# Designing a nanobody around a proline on MnmG

A proline sits at the start of a helix near the C-terminal end of this target, offering its ring as a small, rigid surface for a binder to lean on. The target is a stretch of MnmG, a tRNA-modifying protein from Gammaproteobacteria, and the binder is a nanobody. All structures and binding effects here are computed estimates that no experiment has tested.

Target sequence: MQAKYHGYIERQQEEIERQQRNEHKHLPADLNYQQVRGLSAEVCEKLAATRPETIGQAARIPGMTPAAVSLLLVYLKKAGQARQSA

Starting nanobody: QVQLVETGGGLVQPGGSLRLSCAASGFNFSSADAGWARQVPGKGLEWVSYILFDGFTFYQDSVKGRFTISRDNAKSTVYLQMNSLKPEDTAVYYCATWIVDEKDGVPYESWGQGTQVTVSS

Here is the predicted structure of the unmutated complex.
Amino acid sequence: MQAKYHGYIERQQEEIERQQRNEHKHLPADLNYQQVRGLSAEVCEKLAATRPETIGQAARIPGMTPAAVSLLLVYLKKAGQARQSA
Amino acid sequence: QVQLVETGGGLVQPGGSLRLSCAASGFNFSSADAGWARQVPGKGLEWVSYILFDGFTFYQDSVKGRFTISRDNAKSTVYLQMNSLKPEDTAVYYCATWIVDEKDGVPYESWGQGTQVTVSS
């Protein structure tokens, strides 16, 4: 039991650290959401109105879907190869 | 033929644990996103947790710290470890997988049949 409980705590800590890195994944302030292909017009409107600073903020917008978050990450990976987050 | 098979549901006492598994076949699982949604009695379908192709994870606030999503691409399986279960976690839990494509949006999406989780004394 204690070894299982200890391993669980360590796994929790790794997940928290991973989530913190995702929370800091930056969305450029000048991002044109219409350039993120595959996003619906509704999702683009929500993103443009909210202007989230990070992917974590975007994921919490009411009506945001996991597929839309995934499309943003695909776009950022392409843009990140040409531009690094500070 | 794409198939998603959920296992691991059941009846458990408050404070207990369950581990849900979803075995996927018929597509390239390692390129897909995966997640768990639940149908709580009297409520609509809600996303519980998801793990995207690049490792991004999401947890709804009510399960954060209690649930852990993980994936094993070699076994084409996504898991939801559910600890410290509460009666309000009682629901049918559905596995879902999808592939996104910036040209076509979501060209693939599949859902499992659901597995019942009941948390009661």

Numbering runs sequentially along each chain, without an antibody numbering scheme. The proline is target P66, and binder W47, Y50 and W98 gather around it. The nanobody's CDR2 loop lies across target N22, V69, S70, L73 and V74, while CDR3 reaches toward target L71, R37 and K78.

Every substitution is in the binder. Each mutant is built on the reference, the best design so far, and compared with it.

## The helix face and the CDR3 rim

The first mutant is L52Y+D101W. Binder L52 rests on target V69 and S70, while D101 only grazes target L71. Predicted binding deteriorates sharply, and the starting design remains the reference. The model finds no reliable placement for the nanobody. Both new side chains are bulky, so crowding is plausible, though either could be responsible.

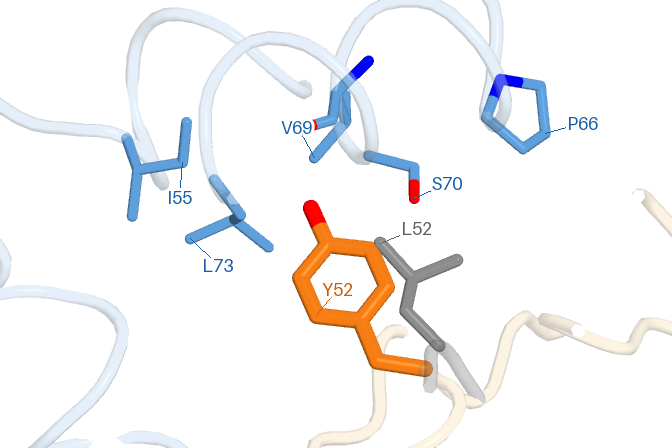
L52Y overlaid on the reference near target P66, V69, S70 and L73, with the old side chain gray, the new one orange and target residues blue. Dashes in these pictures mark polar contacts in a single prediction; the description keeps to bonds found in a majority of the models.

K103D reverses the charge of a CDR3 residue that has no lasting contact with the target. For this variant, the predicted strength of binding grows, and it becomes the reference. D103 forms a salt bridge with target R37. An acid probably suits this spot better than a lysine, which the arginine would repel.

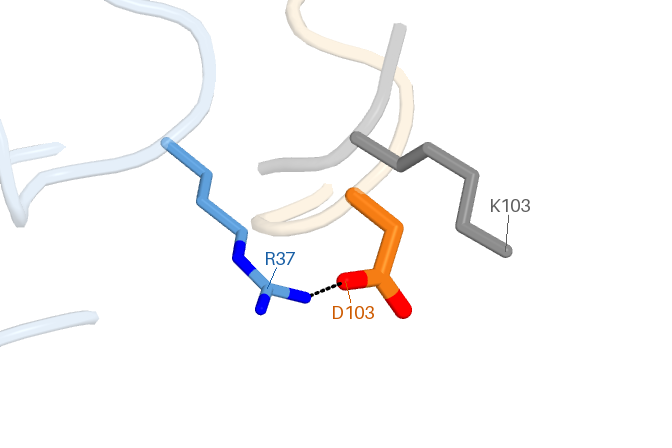
K103D beside target R37.

## CDR2 and the surface around the proline

In D54N+F58L, the outgoing aspartate just brushes target L73 and the phenylalanine lies against target A59 and R60. Relative to the reference, modeled binding improves, and both substitutions are carried forward.

N54 hydrogen-bonds to target N22 through side chain and backbone, while L58 keeps the phenylalanine's partners. Binder F53 picks up target L73, F56 picks up target E23, and the T57 backbone bonds to target Q19. In exchange, V100 leaves target A67 and the D103 salt bridge disappears. CDR2 seems to settle more closely, although neither substitution can take the credit alone.

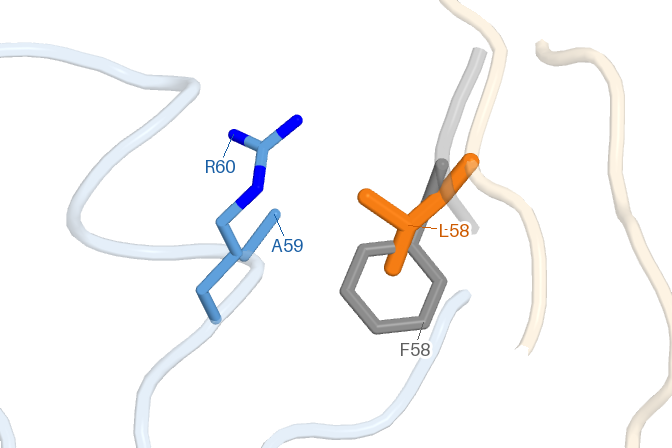
F58L with target A59 and R60.

L58S puts a small polar residue in place of the leucine covering target A59 and R60. Once it is in the sequence, expected affinity is much lower, so L58 stays. The nanobody docks differently, with S58 only skimming target T65 and A67. Position 58 likely needs enough nonpolar bulk to anchor the loop.

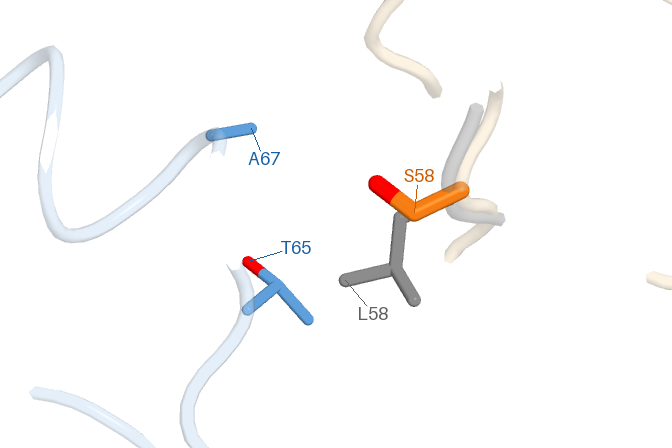
L58S near target T65 and A67, with the old binder overlaid.

T57I+W98Q changes two loops. Binder T57 hydrogen-bonds to target Q19 through backbone and side chain, and W98 sits against target P66 and A67. Applied together, the substitutions yield a binder predicted to be tighter, which becomes the reference.

I57 keeps only the backbone bond, and Q98 touches only A67. Binder L58 moves from target R60 onto P66 and V69, while F56 gives up target G56 and gains Q19. Binder K64 also ends its like-charge approach to target R60. This repacking may explain the gain, but the two substitutions cannot be separated.

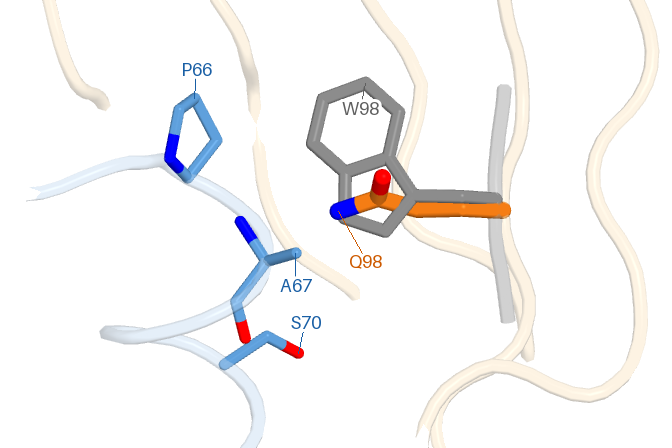
W98Q with target P66, A67 and S70.

N54L+F56H alters the CDR2 turn. Binder N54 hydrogen-bonds to target N22, and F56 nestles among target Q19, N22, E23, I55 and V69. Computed binding deteriorates badly, and the reference stands. No dependable complex emerges. Leucine's side chain cannot hydrogen-bond and histidine is more polar than phenylalanine, so either could undermine the turn's hold.

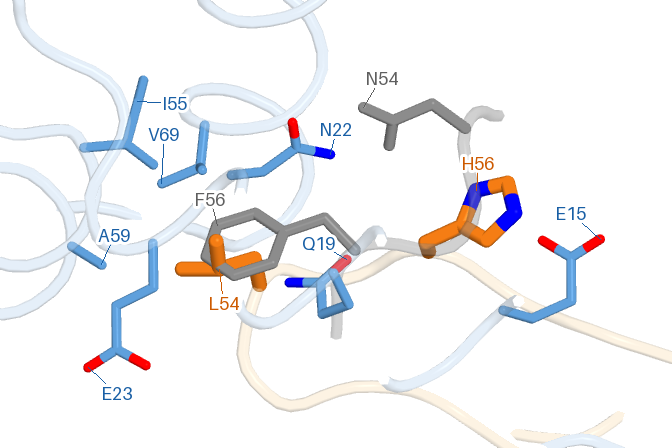
N54L+F56H among target Q19, N22, E23, I55 and V69.

L52I+I57T rebranches the leucine lying on target V69 and S70, and restores threonine where the binder backbone meets target Q19. For this variant, the predicted strength of binding shrinks greatly, and neither change is kept. T57 regains its side-chain bond to Q19, but I52 reaches only S70. Losing V69 is a plausible cost, though the reversal at 57 may contribute too.

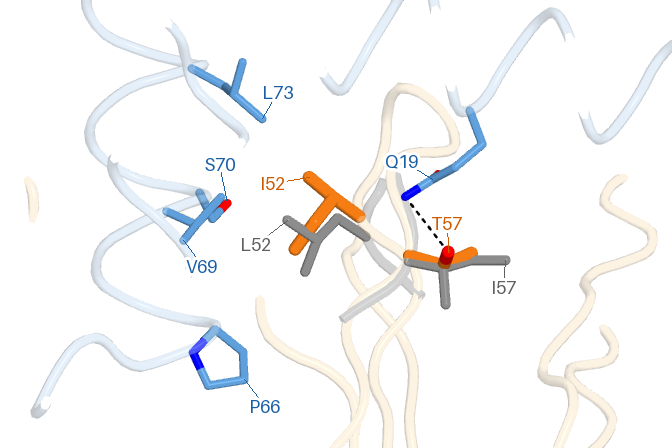
L52I+I57T with target Q19, V69 and S70.

Y50H+D101P replaces the tyrosine against target P66 and the aspartate at the fringe of target L71. Relative to the reference, modeled binding deteriorates steeply, so the pair is dropped. The nanobody no longer has a well-defined position. Histidine offers the target's proline a smaller ring, and a new proline could distort CDR3, but the cause is unresolved.

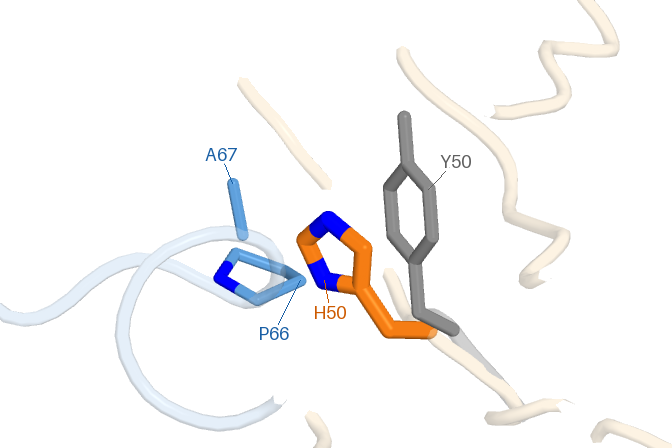
Y50H overlaid on the reference beside target P66 and A67.

Q98L swaps the glutamine touching target A67 for a nonpolar residue of similar size. With it in the sequence, expected affinity is essentially unchanged, and the reference keeps Q98. Leucine makes the same contact, which suggests that this position depends little on the glutamine's amide.

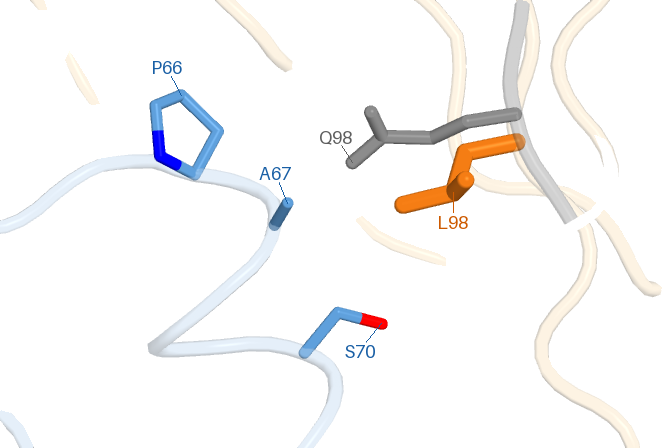
Q98L with target P66, A67 and S70.

## The cleft beside target N22 and its neighbors

F56S+I57W shrinks the ring lodged between target N22, I55 and V69, and enlarges the residue whose backbone bonds to target Q19. The pair yields a binder predicted to be far looser, and is set aside. The model cannot settle on a bound arrangement. Serine would leave the cleft largely empty, and tryptophan may not fit next door.

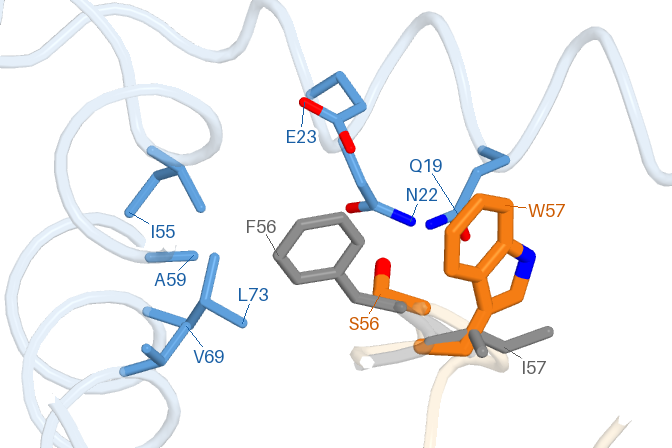
F56S+I57W overlaid on the reference near target Q19, N22, I55 and V69.

Y50F+L58F removes a hydroxyl from the ring on target P66 and returns phenylalanine to position 58, where leucine now touches target P66 and V69. Predicted binding deteriorates markedly, leaving the reference in place.

F50 still meets P66, but F58 lies on target A59 instead. The nanobody shifts, bringing binder L52 onto P66. The larger ring may not fit the leucine's niche, though the missing hydroxyl could also matter.

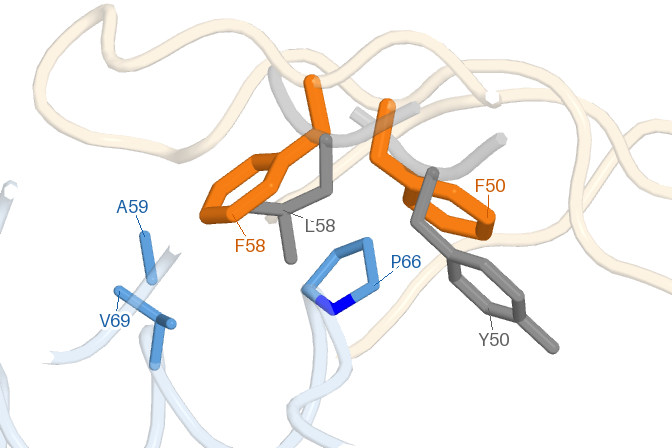
Y50F+L58F with target A59, P66 and V69.

F56Y+V100S adds a hydroxyl to the ring in the cleft and puts serine in place of the valine on target S70, L71 and V74. For this variant, the computed strength of binding falls a long way, and it is not adopted. No convincing docking remains. Both substitutions bring polar groups to partly nonpolar surfaces, where shedding water may be costly.

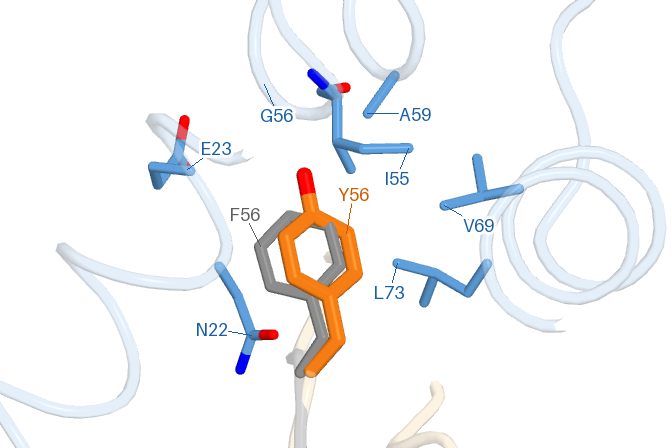
F56Y overlaid on the reference near target N22, E23, I55 and V69.

L52F on its own enlarges the residue resting on target V69 and S70. Against the reference, modeled binding is much weaker, so L52 stays.

F52 keeps both partners and adds target P66 and L73. Binder N54 and Q98 gain hydrogen bonds involving backbone atoms, while L58 leaves target P66 for A59. These richer contacts do not readily explain the loss. With tyrosine and isoleucine also appearing in weaker predicted binders, leucine's particular shape may be what matters.

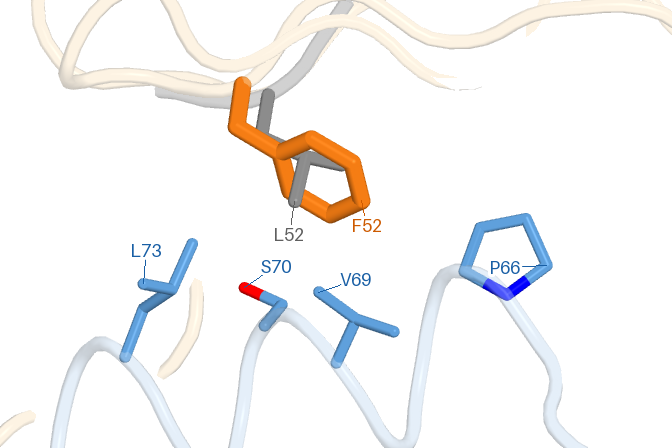
L52F with target P66, V69, S70 and L73.

F56D places an acid where the ring touches target Q19, N22, E23, I55 and V69. Once it is in the sequence, expected affinity is far lower, and F56 is retained. The model gives no trustworthy complex. This substitution isolates position 56: it probably costs the ring's nonpolar packing while bringing a negative charge close to target E23.

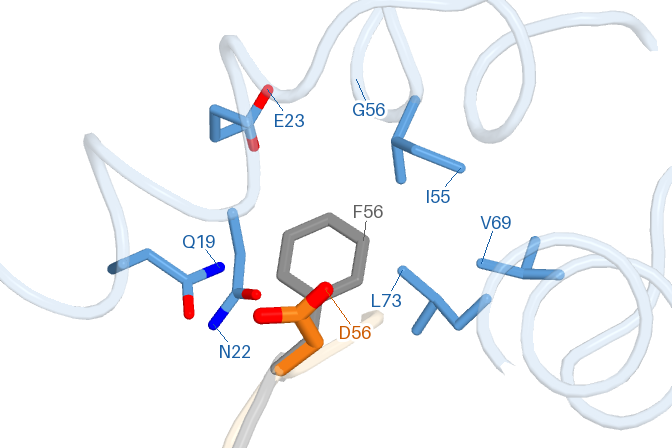
F56D overlaid on the reference near target N22, E23, I55 and V69.

I57N changes a residue whose contact with target Q19 is a backbone hydrogen bond. It yields a binder predicted to be much looser, so I57 stays. No clear binding position survives, and the contacts alone do not say why, since asparagine has the same backbone. Isoleucine and threonine both branch close to the main chain, which may help hold this strand in shape.

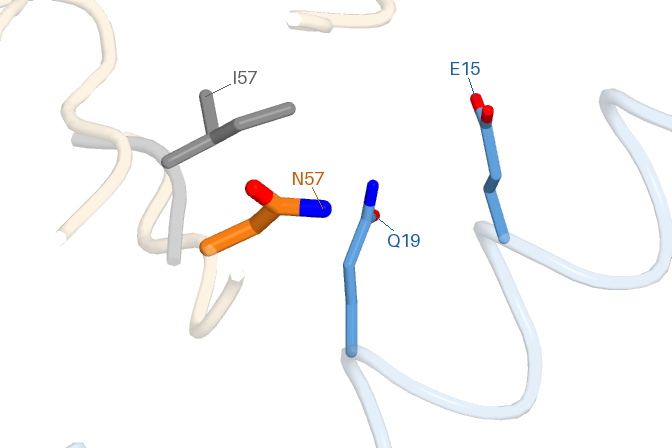
I57N near target E15 and Q19.

## The far end of the helix

F53L+D103I trims the ring on target L73 and V74, and removes an acid that now only grazes target R37. Predicted binding deteriorates severely, and the reference is unchanged.

L53 makes no lasting contact, and I103 remains at the edge of R37. Binder N54 loses its bond to target N22, and F56 slides from target Q19 and E23 toward K25. New contacts from binder I57 to target Q19 and binder D61 to target R60 apparently do not compensate. Losing the ring may loosen CDR2, although the lost charge could contribute.

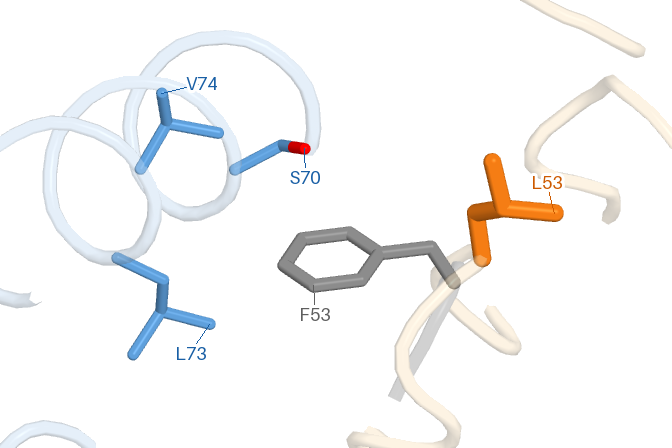
F53L with target S70, L73 and V74.

F56N+E102P replaces the ring in the cleft beside target N22 and the glutamate that forms a salt bridge with target K78. For this variant, the predicted strength of binding drops heavily, and the reference holds. The model cannot place the nanobody with any certainty. Asparagine lacks the ring's surface and proline lacks the charge, so either loss might suffice.

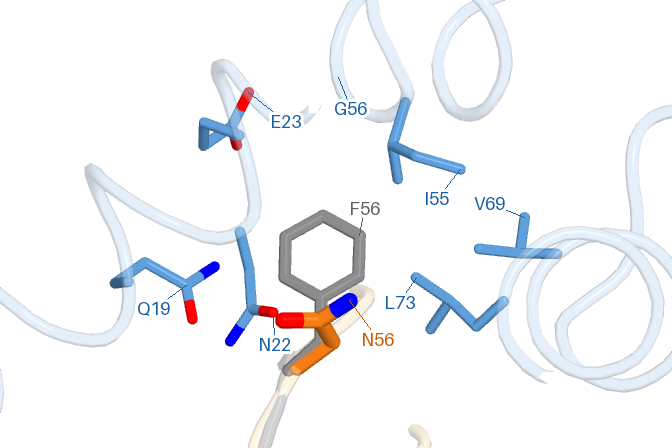
F56N overlaid on the reference near target N22, E23, I55 and V69.

## What this surface asks of a binder

The best design is the reference established by T57I+W98Q, carrying D54N+T57I+F58L+W98Q+K103D in all. Its modeled interface is well defined, and it is predicted to bind far better than the starting nanobody.

Final nanobody: QVQLVETGGGLVQPGGSLRLSCAASGFNFSSADAGWARQVPGKGLEWVSYILFNGFILYQDSVKGRFTISRDNAKSTVYLQMNSLKPEDTAVYYCATQIVDEDDGVPYESWGQGTQVTVSS

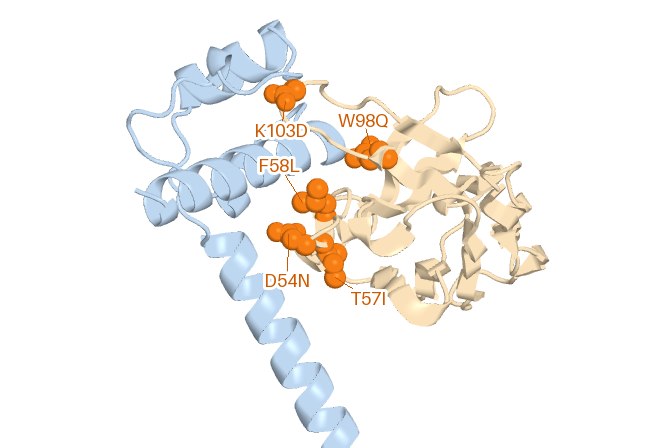
The final complex, with the target pale blue, the binder pale orange and side chains that differ from the start as orange spheres.

The predictions favor a closely fitted, largely nonpolar CDR2. Binder F56 fills the cleft by target N22, I55 and V69, and F53 covers target L73 and V74. Leucines at binder 52 and 58 flank target V69, with L58 joining W47 and Y50 around target P66. Isoleucine is favored at binder 57, while 98 accepts glutamine or leucine.

Polar contacts complete the modeled interface: binder D33 to target S70, N54 to target N22, the I57 backbone to target Q19, and E102 to target K78. Binder V100 adds nonpolar cover over target L71 and V74. Aspartate is preferred to lysine at binder 103, near target R37, although their salt bridge does not persist.

The predictions argue most directly against an acid at binder 56, phenylalanine at 52, asparagine at 57 and serine at 58. Other polar residues at 56, and prolines in CDR3, also look unpromising, but appear only in paired substitutions. Extra contacts alone are a poor guide here, and the models favor keeping the shapes that seat CDR2 against the target's helices.